# Side-chain replacements in a nanobody designed against a Schistosoma haematobium phosphatase

Target, a protein-tyrosine-phosphatase sequence from Schistosoma haematobium: MDEIIPGLWLGPMPFAENISVLKRNGIMSILTLDILPLDCNVFKGFNMKFLYLRDEPSQDLLEILEDALSFIDESIKNNSNILVHCAMGVSRSASVVIAYLMRRNHLSYEEAYNIVSTKRSIL

Starting binder, a nanobody (VHH): QVQLQESGGGLVQAGGSLRLSCAASGSISNLLYVGWYRQAPGKEREQVAGIFFGGLTRYADSVKGRFTISRDNDTVYLQMNSLKPEDTAVYYCAAATPSGISPRGKPDYWGQGTQVTVSS

Here is the predicted structure of the unmutated complex.
């Protein structure tokens, strides 16, 4: 997983063995963009949000964007570092992070994409 | 804030073609989404085609293979081929900005609309 901007992390689905790494990086919030949520018993104590998103990336993205961006913004403003992830690939979670940067920093798509791609090897 | 202006509507015979334009007040690269919707008399407004940030396109099943959405820096186009009387409607351009996403992901910004009439 990679820190895209201070407090905002992008990565794959976390497992129980990743909890120590999440806590070491100050991550206390997790946004899950997937067909299934994370196991709340495994990730007890995290501030978790689940947004249902299928493998058809353009179909539902606008439906969940406001909820996703509000959760990211609230987490960062409350000094809770946040991991944004999906299960199978990085494109859906990366698209949400790109949209957040466009909102927060008043960036074009190309500018936000370049920030994210510089911090991640896989886009 | 974005302002949208449609043009290119008109009367056309069935089987014909039209090209709609949507001029945006700024760069399309600053938008999350620009799309075309239509509303026939007595019907609800429906999605026709859209371009998401990153260049992904989406089409309604009723227009796939006949309509093509494309863009310049500040203009979005809808090329409409093989037109049918059922395509008769007011066509609207709509956009979502990073700060202007409604709940349930609907565009907040709309043009005035342009009439398309397909005669049999």
């Amino acid at each position: 997983m990679d820190e895209i901007i201070p407090g905002l992390w992008l990565g794959p689905m976390p497992f129980a063995e990743n909890i120590s790494v999440l806590k070491r990086n100050g991550i206390m919030s997790i946004l899950t963009l997937d067909i299934l949520p994370l196991d709340c018993n495994v990730f007890k104590g995290f501030n978790m949000k689940f947004l249902y998103l299928r493998d058809e990336p353009s179909q539902d993205l606008l439906e969940i964007l406001e909820d996703a961006l509000s959760f990211i913004d609230e987490s960062i403003k409350n000094n809770s570092n946040i991991l944004v992830h999906c299960a199978m690939g990085v494109s859906r979670s990366a698209s949400v992070v790109i949209a957040y940067l466009m909102r927060r920093n008043h960036l074009s798509y190309e500018e936000a994409y370049n920030i994210v791609s510089t911090k991640r090897s896989i886009l | 804030q974005v302002q949208l202006q449609e043009s290119g509507g008109g009367l056309v015979q069935a089987g014909g073609s039209l090209r709609l334009s949507c001029a945006a007040s700024g760069s399309i690269s600053n938008l999350l989404y620009v799309g075309w919707y239509r509303q026939a008399p007595g019907k609800e407004r429906e999605q026709v085609a859209g371009i998401f940030f990153g260049g992904l396109t989406r089409y309604a099943d009723s227009v796939k293979g006949r309509f093509t959405i494309s863009r310049d820096n500040d203009t979005v186009y809808l090329q409409m081929n093989s037109l049918k009387p059922e395509d008769t409607a007011v066509y609207y351009c709509a956009a979502a900005t990073p700060s202007g996403i409604s709940p349930r992901g609907k565009p907040d910004y709309w043009g005035q609309g342009t009439q398309v009439t397909v005669s049999s």

The site was largely helical. The target's L61, L62, L65, I98, A99, M102 and Y109 formed a hydrophobic surface, accompanied by polar residues such as S58, Q59, E66, R103 and E110. All three of the nanobody's CDR loops reached it.

All structures and binding outcomes here were computed, and none came from an assay. Residues are numbered sequentially along each chain, not by an antibody scheme. Each mutant was built from and compared with the parent, the best design at that point.

## 1. R58->T

The binder's R58, in CDR2, hydrogen-bonded to the backbone of target Q59. After R58->T, the binder was predicted to hold the target more loosely than the parent did, and the replacement was dropped.

T58 packed against target P57 and S58, while the contact with target L61 passed from binder F53 to F52. The short threonine no longer reached Q59, and its new packing apparently did not compensate.

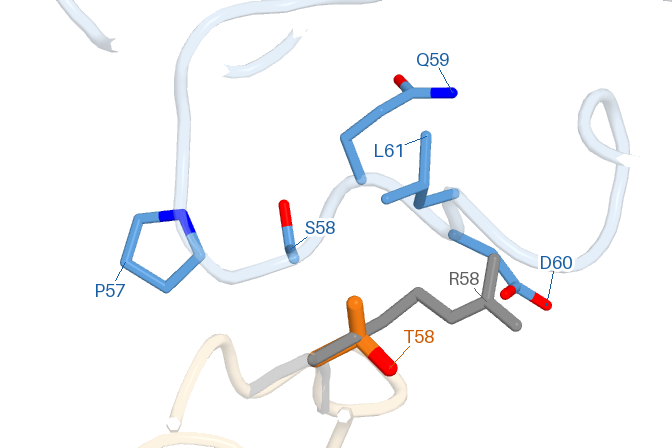
R58->T beside target P57, S58 and Q59, with the old binder laid onto the new pose (old side chain gray, new one orange, target residues blue). These views use one predicted model apiece and draw its polar contacts as dashes; the text follows the consensus of the predictions, so the two can differ.

## 2. S29->K, F53->L, G54->R and R104->W

In CDR1, S29 made a backbone-to-backbone hydrogen bond with target Y109 and also hydrogen-bonded to target E110. In CDR2, F53 packed against target L61, S95, I98, A99 and Y109. Binder G54 and R104 only grazed target Y109 and E63, respectively. With these four replacements, predicted binding weakened sharply, and the parent was kept.

The mutant could not be placed reliably on the target. Leucine may have filled the hydrophobic site less completely than phenylalanine, but any of the four changes could have been responsible.

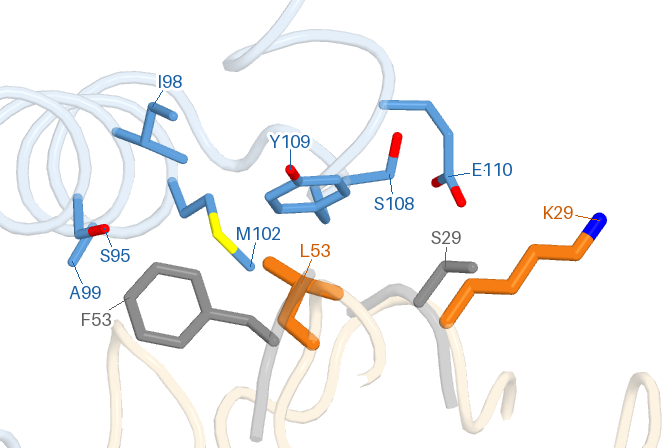
F53->L and S29->K near target I98, A99, Y109 and E110, with the mutant laid onto the parent's pose.

## 3. F53->Y and G54->R

The ring of binder F53 lay among the target's L61, I98, A99 and Y109, and the neighboring G54 brushed that same tyrosine. With both replaced, the binder was predicted to grip the target far worse, and neither change was retained.

No dependable binding mode emerged. Tyrosine adds a hydroxyl that is costly to bury without a partner, and arginine puts bulk and charge where glycine had no side chain. Either could have disrupted the fit of CDR2.

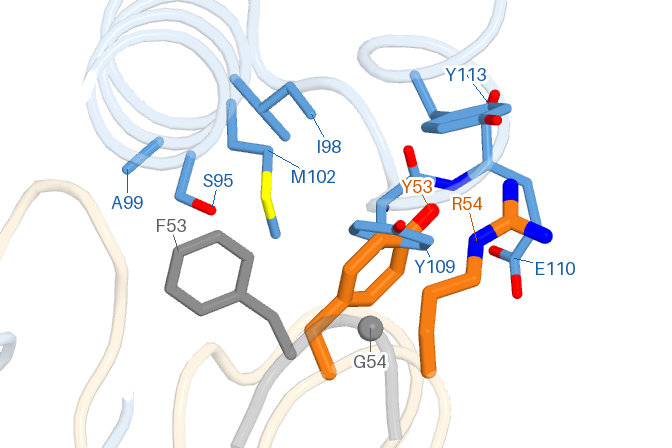
F53->Y and G54->R near target S95, I98, A99 and Y109, with the mutant laid onto the parent's pose.

## 4. N30->G and L32->T

In CDR1, N30 lightly touched target M102, L107 and S108, while L32 packed against target A99 and M102. The predictions indicated that N30->G with L32->T likely diminished binding severely, so the parent stood.

The position of the mutant on the target was unresolved. Threonine offers less nonpolar surface than leucine, and glycine can loosen a loop, so together they may have undermined the packing over target M102.

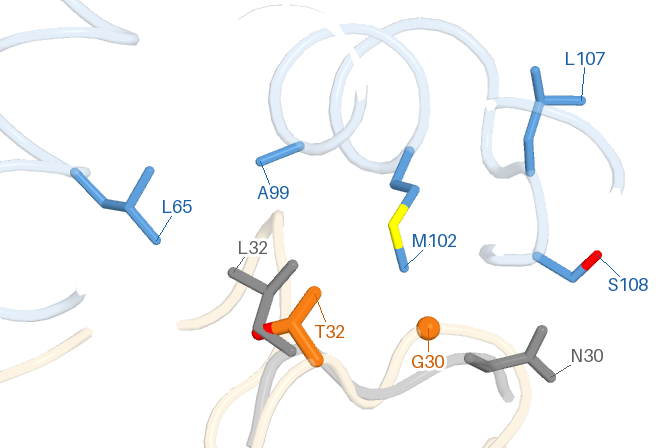
L32->T and N30->G near target A99, M102, L107 and S108, with the mutant laid onto the parent's pose.

## 5. N30->Y, G54->T, S99->T and G100->A

Binder N30 had only glancing contact with target M102, L107 and S108, as did G54 with target Y109. In CDR3, S99 skimmed target R103, and G100 had no consistent partner. For this set of replacements, predicted binding went up, and the mutant became the parent.

Y30 packed against target L107 and S108, and binder F53 gained contact with target M102, although the bond from binder S29 to target E110 was lost. T54 and T99 remained marginal contacts, and A100 stayed clear of the target. The tyrosine ring plausibly helped by covering a leucine at the edge of the site, but its contribution was not isolated.

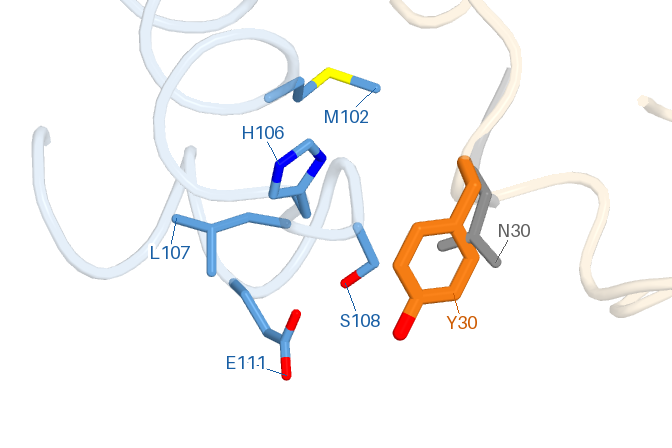
N30->Y beside target M102, H106, L107 and S108.

## 6. P98->W

The binder's P98, in CDR3, packed against target M102 and R103 and hydrogen-bonded to R103 through its backbone. After P98->W, the modelled binder held the target much more loosely than the parent did, and proline was kept.

W98 spread over target L65, L69, A99, M102 and R103, but the hydrogen bond disappeared. Binder L32 also lost target M102, and F53 lost target S95 and I98. The large ring probably gained its contacts at the expense of its neighbors, in a place that suited a compact, rigid residue.

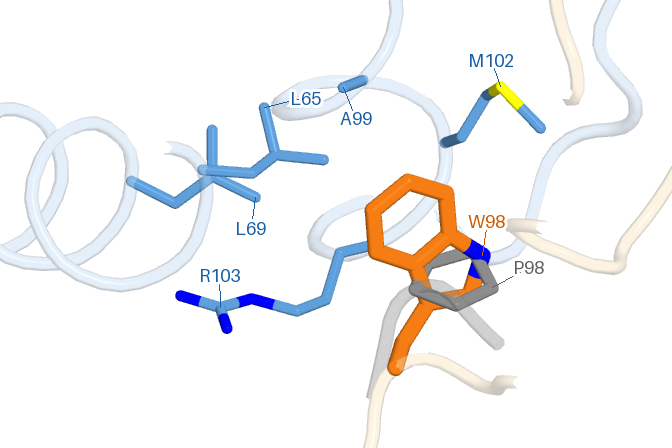
P98->W among target L65, L69, A99, M102 and R103.

## 7. Y33->W

Y33, in CDR1, packed against target L62. With Y33->W, predicted binding held steady, and the parent was left unchanged.

W33 packed against the same leucine, and the bond from binder S29 to target E110 reappeared. Either aromatic ring seemed sufficient to cover L62, and the larger one found no further partner.

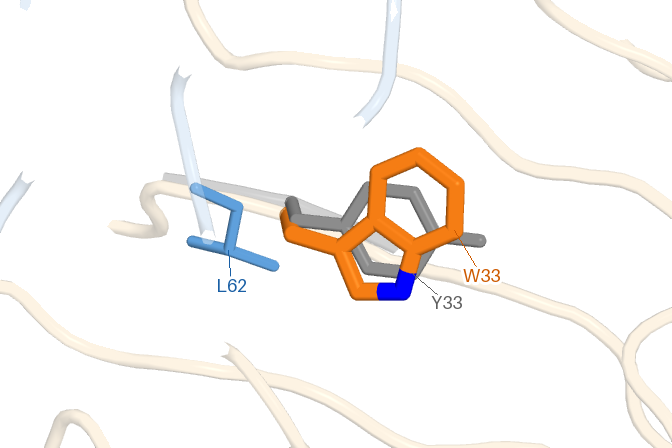
Y33->W against target L62.

## 8. S29->Q and G105->L

Binder S29 paired its backbone with that of target Y109, and G105, in CDR3, lay in faint contact with target L62 and E63. With these replacements, the binder was computed to grip the target far worse, and both were discarded.

Q29 preserved the backbone bond, but L105 made no stable contact and the binder shifted on the target. Binder F53 lost target M102, and I101 lost target E66. Replacing the glycine may have reshaped CDR3, though an effect of the longer glutamine could not be excluded.

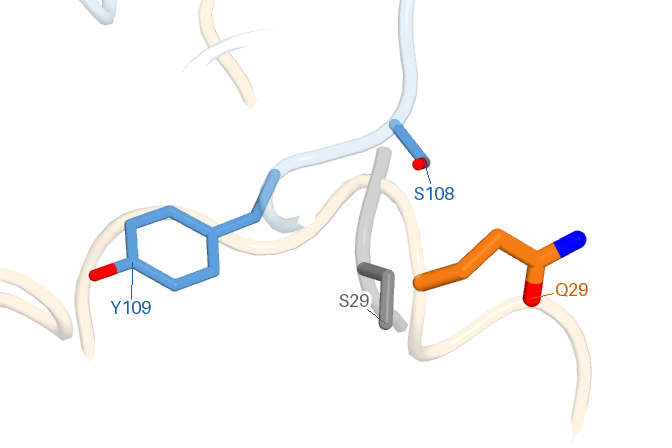
S29->Q beside target S108 and Y109.

## 9. F53->Y and I101->W

Binder F53 now packed against target L61, S95, I98, A99, M102 and Y109, while I101, in CDR3, rested on target L65 and E66. According to the predictions, F53->Y with I101->W likely reduced binding greatly, and the parent was retained.

No credible complex was obtained. F53->Y had now fared badly alongside two different replacements, which suggested that its hydroxyl suited the nonpolar site poorly. It was never tested alone, however, and tryptophan could also have crowded the target helix.

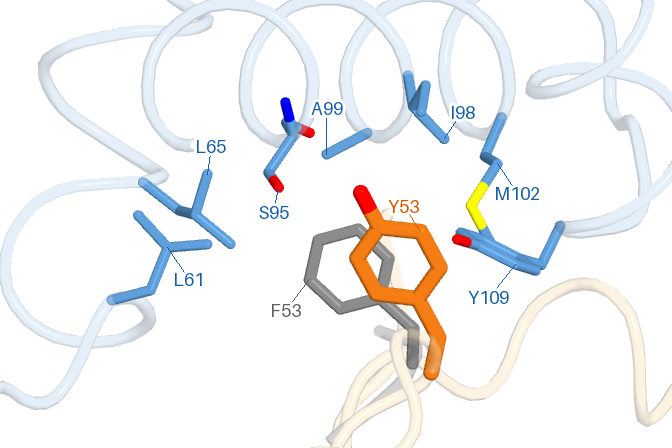
F53->Y among target L61, I98, A99, M102 and Y109, with the mutant laid onto the parent's pose.

## 10. P98->R

Binder P98 lay against target M102 and R103, with its backbone bonded to the latter. For P98->R, predicted binding went down steeply, and proline again stayed.

The mutant had no well-defined placement. Arginine would have brought a positive charge close to target R103. Because uncharged tryptophan had also done badly, the common cause was more likely added bulk or the loss of proline's restraint on the loop.

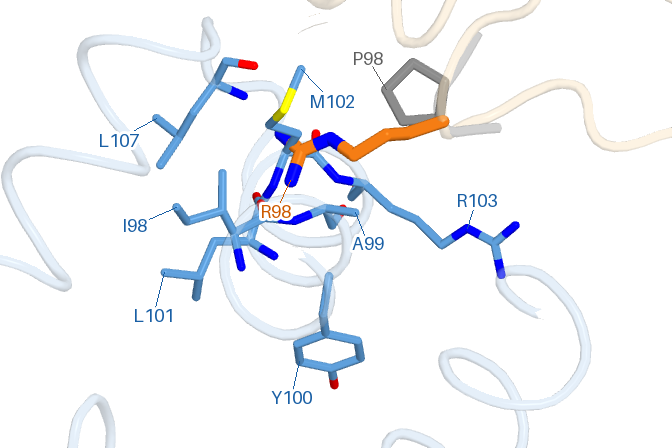
P98->R near target A99, M102 and R103, with the mutant laid onto the parent's pose.

## 11. F52->M

In the parent, F52 of CDR2 packed against target L62. After F52->M, the binder was predicted to hold the target more tightly than the parent did, and the replacement was carried forward.

M52 kept that contact and extended to target L61. Methionine is hydrophobic but flexible, and it probably followed the contour of the adjacent leucines better than a rigid ring could.

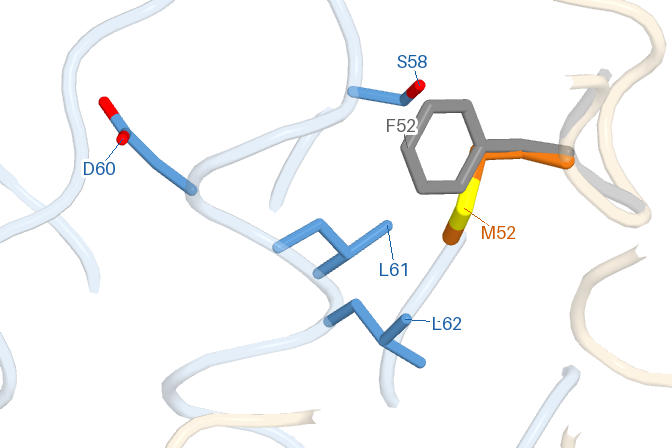
F52->M beside target S58, D60, L61 and L62.

## 12. R58->I and K106->R

By this stage, neither binder R58 in CDR2 nor K106 in CDR3 had a persistent contact with the target. With R58->I and K106->R, predicted binding improved, and this mutant became the parent.

I58 packed against target Q59, while R106 still had no steady partner. Binder M52 also packed against Q59, and the framework residue Q47 hydrogen-bonded to it. Binder F53 gained target L65 but lost M102, and binder L32 lost target A99.

Closer enclosure of Q59 was a plausible source of the gain, since the less hydrophobic threonine had missed that residue in an earlier parent. A contribution from K106->R remained possible.

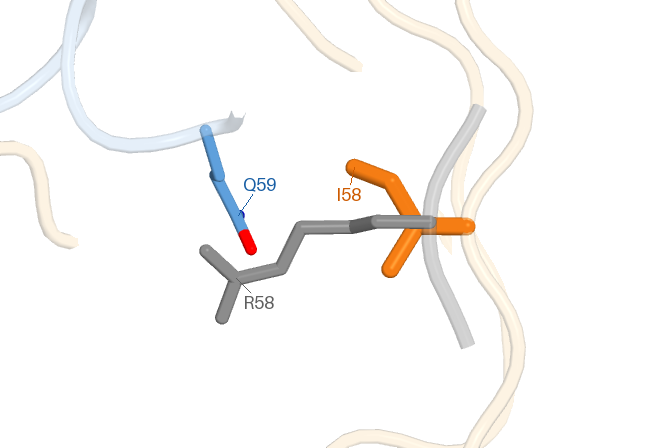
R58->I against target Q59.

## 13. S29->W, L32->D, M52->R and P98->D

Binder S29 was hydrogen-bonded to target Y109 and, once more, E110. L32 packed against target M102, M52 against target Q59, L61 and L62, and P98 against target M102 and R103, with its backbone bond to R103. With all four replaced, the binder was expected to grip the target far worse, and the set was rejected.

No reliable arrangement of the two proteins was found. Three nonpolar residues had become charged, which probably made them costly to bury against the target's leucines and methionine. The tryptophan's effect could not be separated from theirs.

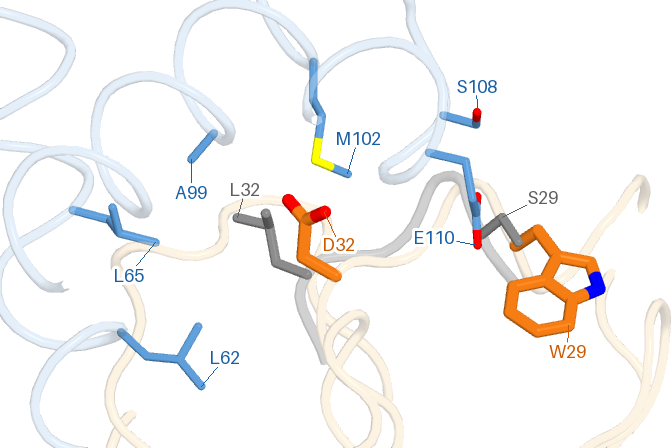
S29->W and L32->D near target A99, M102, S108 and E110, with the mutant laid onto the parent's pose.

## 14. M52->F

Binder M52 packed against target Q59, L61 and L62, and this replacement restored the starting residue. The predictions showed that M52->F likely diminished binding by a wide margin, so methionine was kept.

F52 touched target D60 and L62 but lost Q59 and L61. The result agreed with the earlier forward replacement and supported the inference that a flexible chain fitted this surface better than a flat ring.

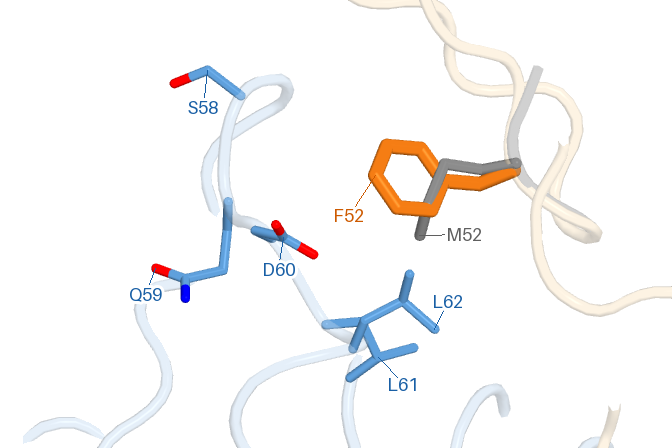
M52->F beside target Q59, D60, L61 and L62.

## 15. T99->R and I101->T

In CDR3, T99 made slight contact with target R103, and I101 packed against target L65 and E66. For T99->R with I101->T, predicted binding went down markedly, and the parent was preserved.

R99 still only grazed target R103, and T101 had no lasting contact. A new salt bridge between binder R104 and target D67 did not offset the changes. Lost hydrophobic packing on L65 was a likely cause, although repulsion between R99 and target R103 may have contributed.

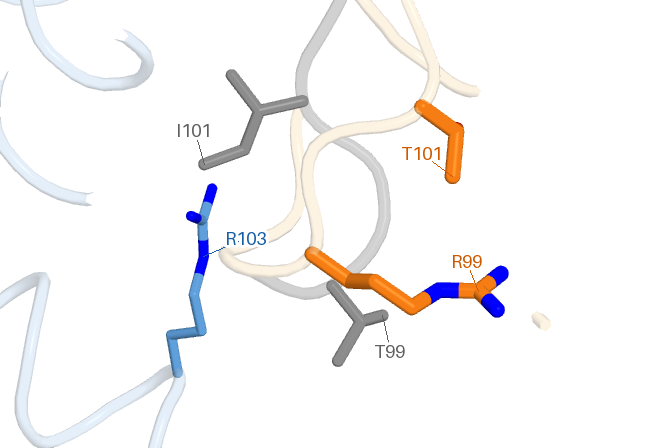
I101->T and T99->R near target R103, with the old binder laid onto the new pose.

## The best design and what the target favored

The best design came from mutant 12 and carried N30->Y, F52->M, G54->T, R58->I, S99->T, G100->A and K106->R. It was predicted to bind far better than the starting nanobody, with a confidently modelled interface.

Final sequence: QVQLQESGGGLVQAGGSLRLSCAASGSISYLLYVGWYRQAPGKEREQVAGIMFTGLTIYADSVKGRFTISRDNDTVYLQMNSLKPEDTAVYYCAAATPTAISPRGRPDYWGQGTQVTVSS

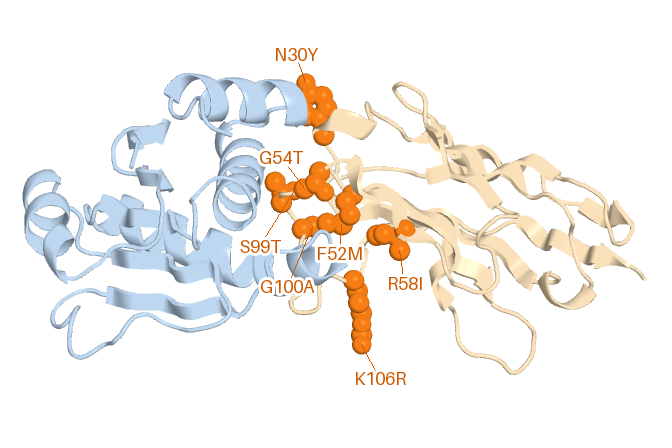
The whole final complex, with the target pale blue, the binder pale orange and the side chains that differ from the start shown as orange spheres.

The predictions favored a mostly hydrophobic binding face with closely fitted side chains. In CDR2, that meant F53 against target L61, L65, A99 and Y109, a flexible M52 over target Q59, L61 and L62, and L56 on target P57 and S58. Binder I58 and the hydrogen bond from Q47 completed the packing around target Q59.

In CDR1, the favored arrangement had a small S29 bonded to target Y109 and E110, an aromatic Y30 over target L107 and S108, and a nonpolar L32 on target M102. Either tyrosine or tryptophan at position 33 covered target L62. In CDR3, it had a compact P98 against target M102 and R103 and a hydrophobic I101 on target L65 and E66.

Single replacements gave the firmest evidence on what to avoid: tryptophan or arginine at binder position 98, phenylalanine at 52 and threonine at 58. Combined replacements argued, less specifically, against changing F53, enlarging S29 or G105, placing arginine at 54, or making positions 32, 52 and 101 polar or charged. New contacts did not improve predicted binding when they came at the cost of the central packing and the backbone bond to target R103.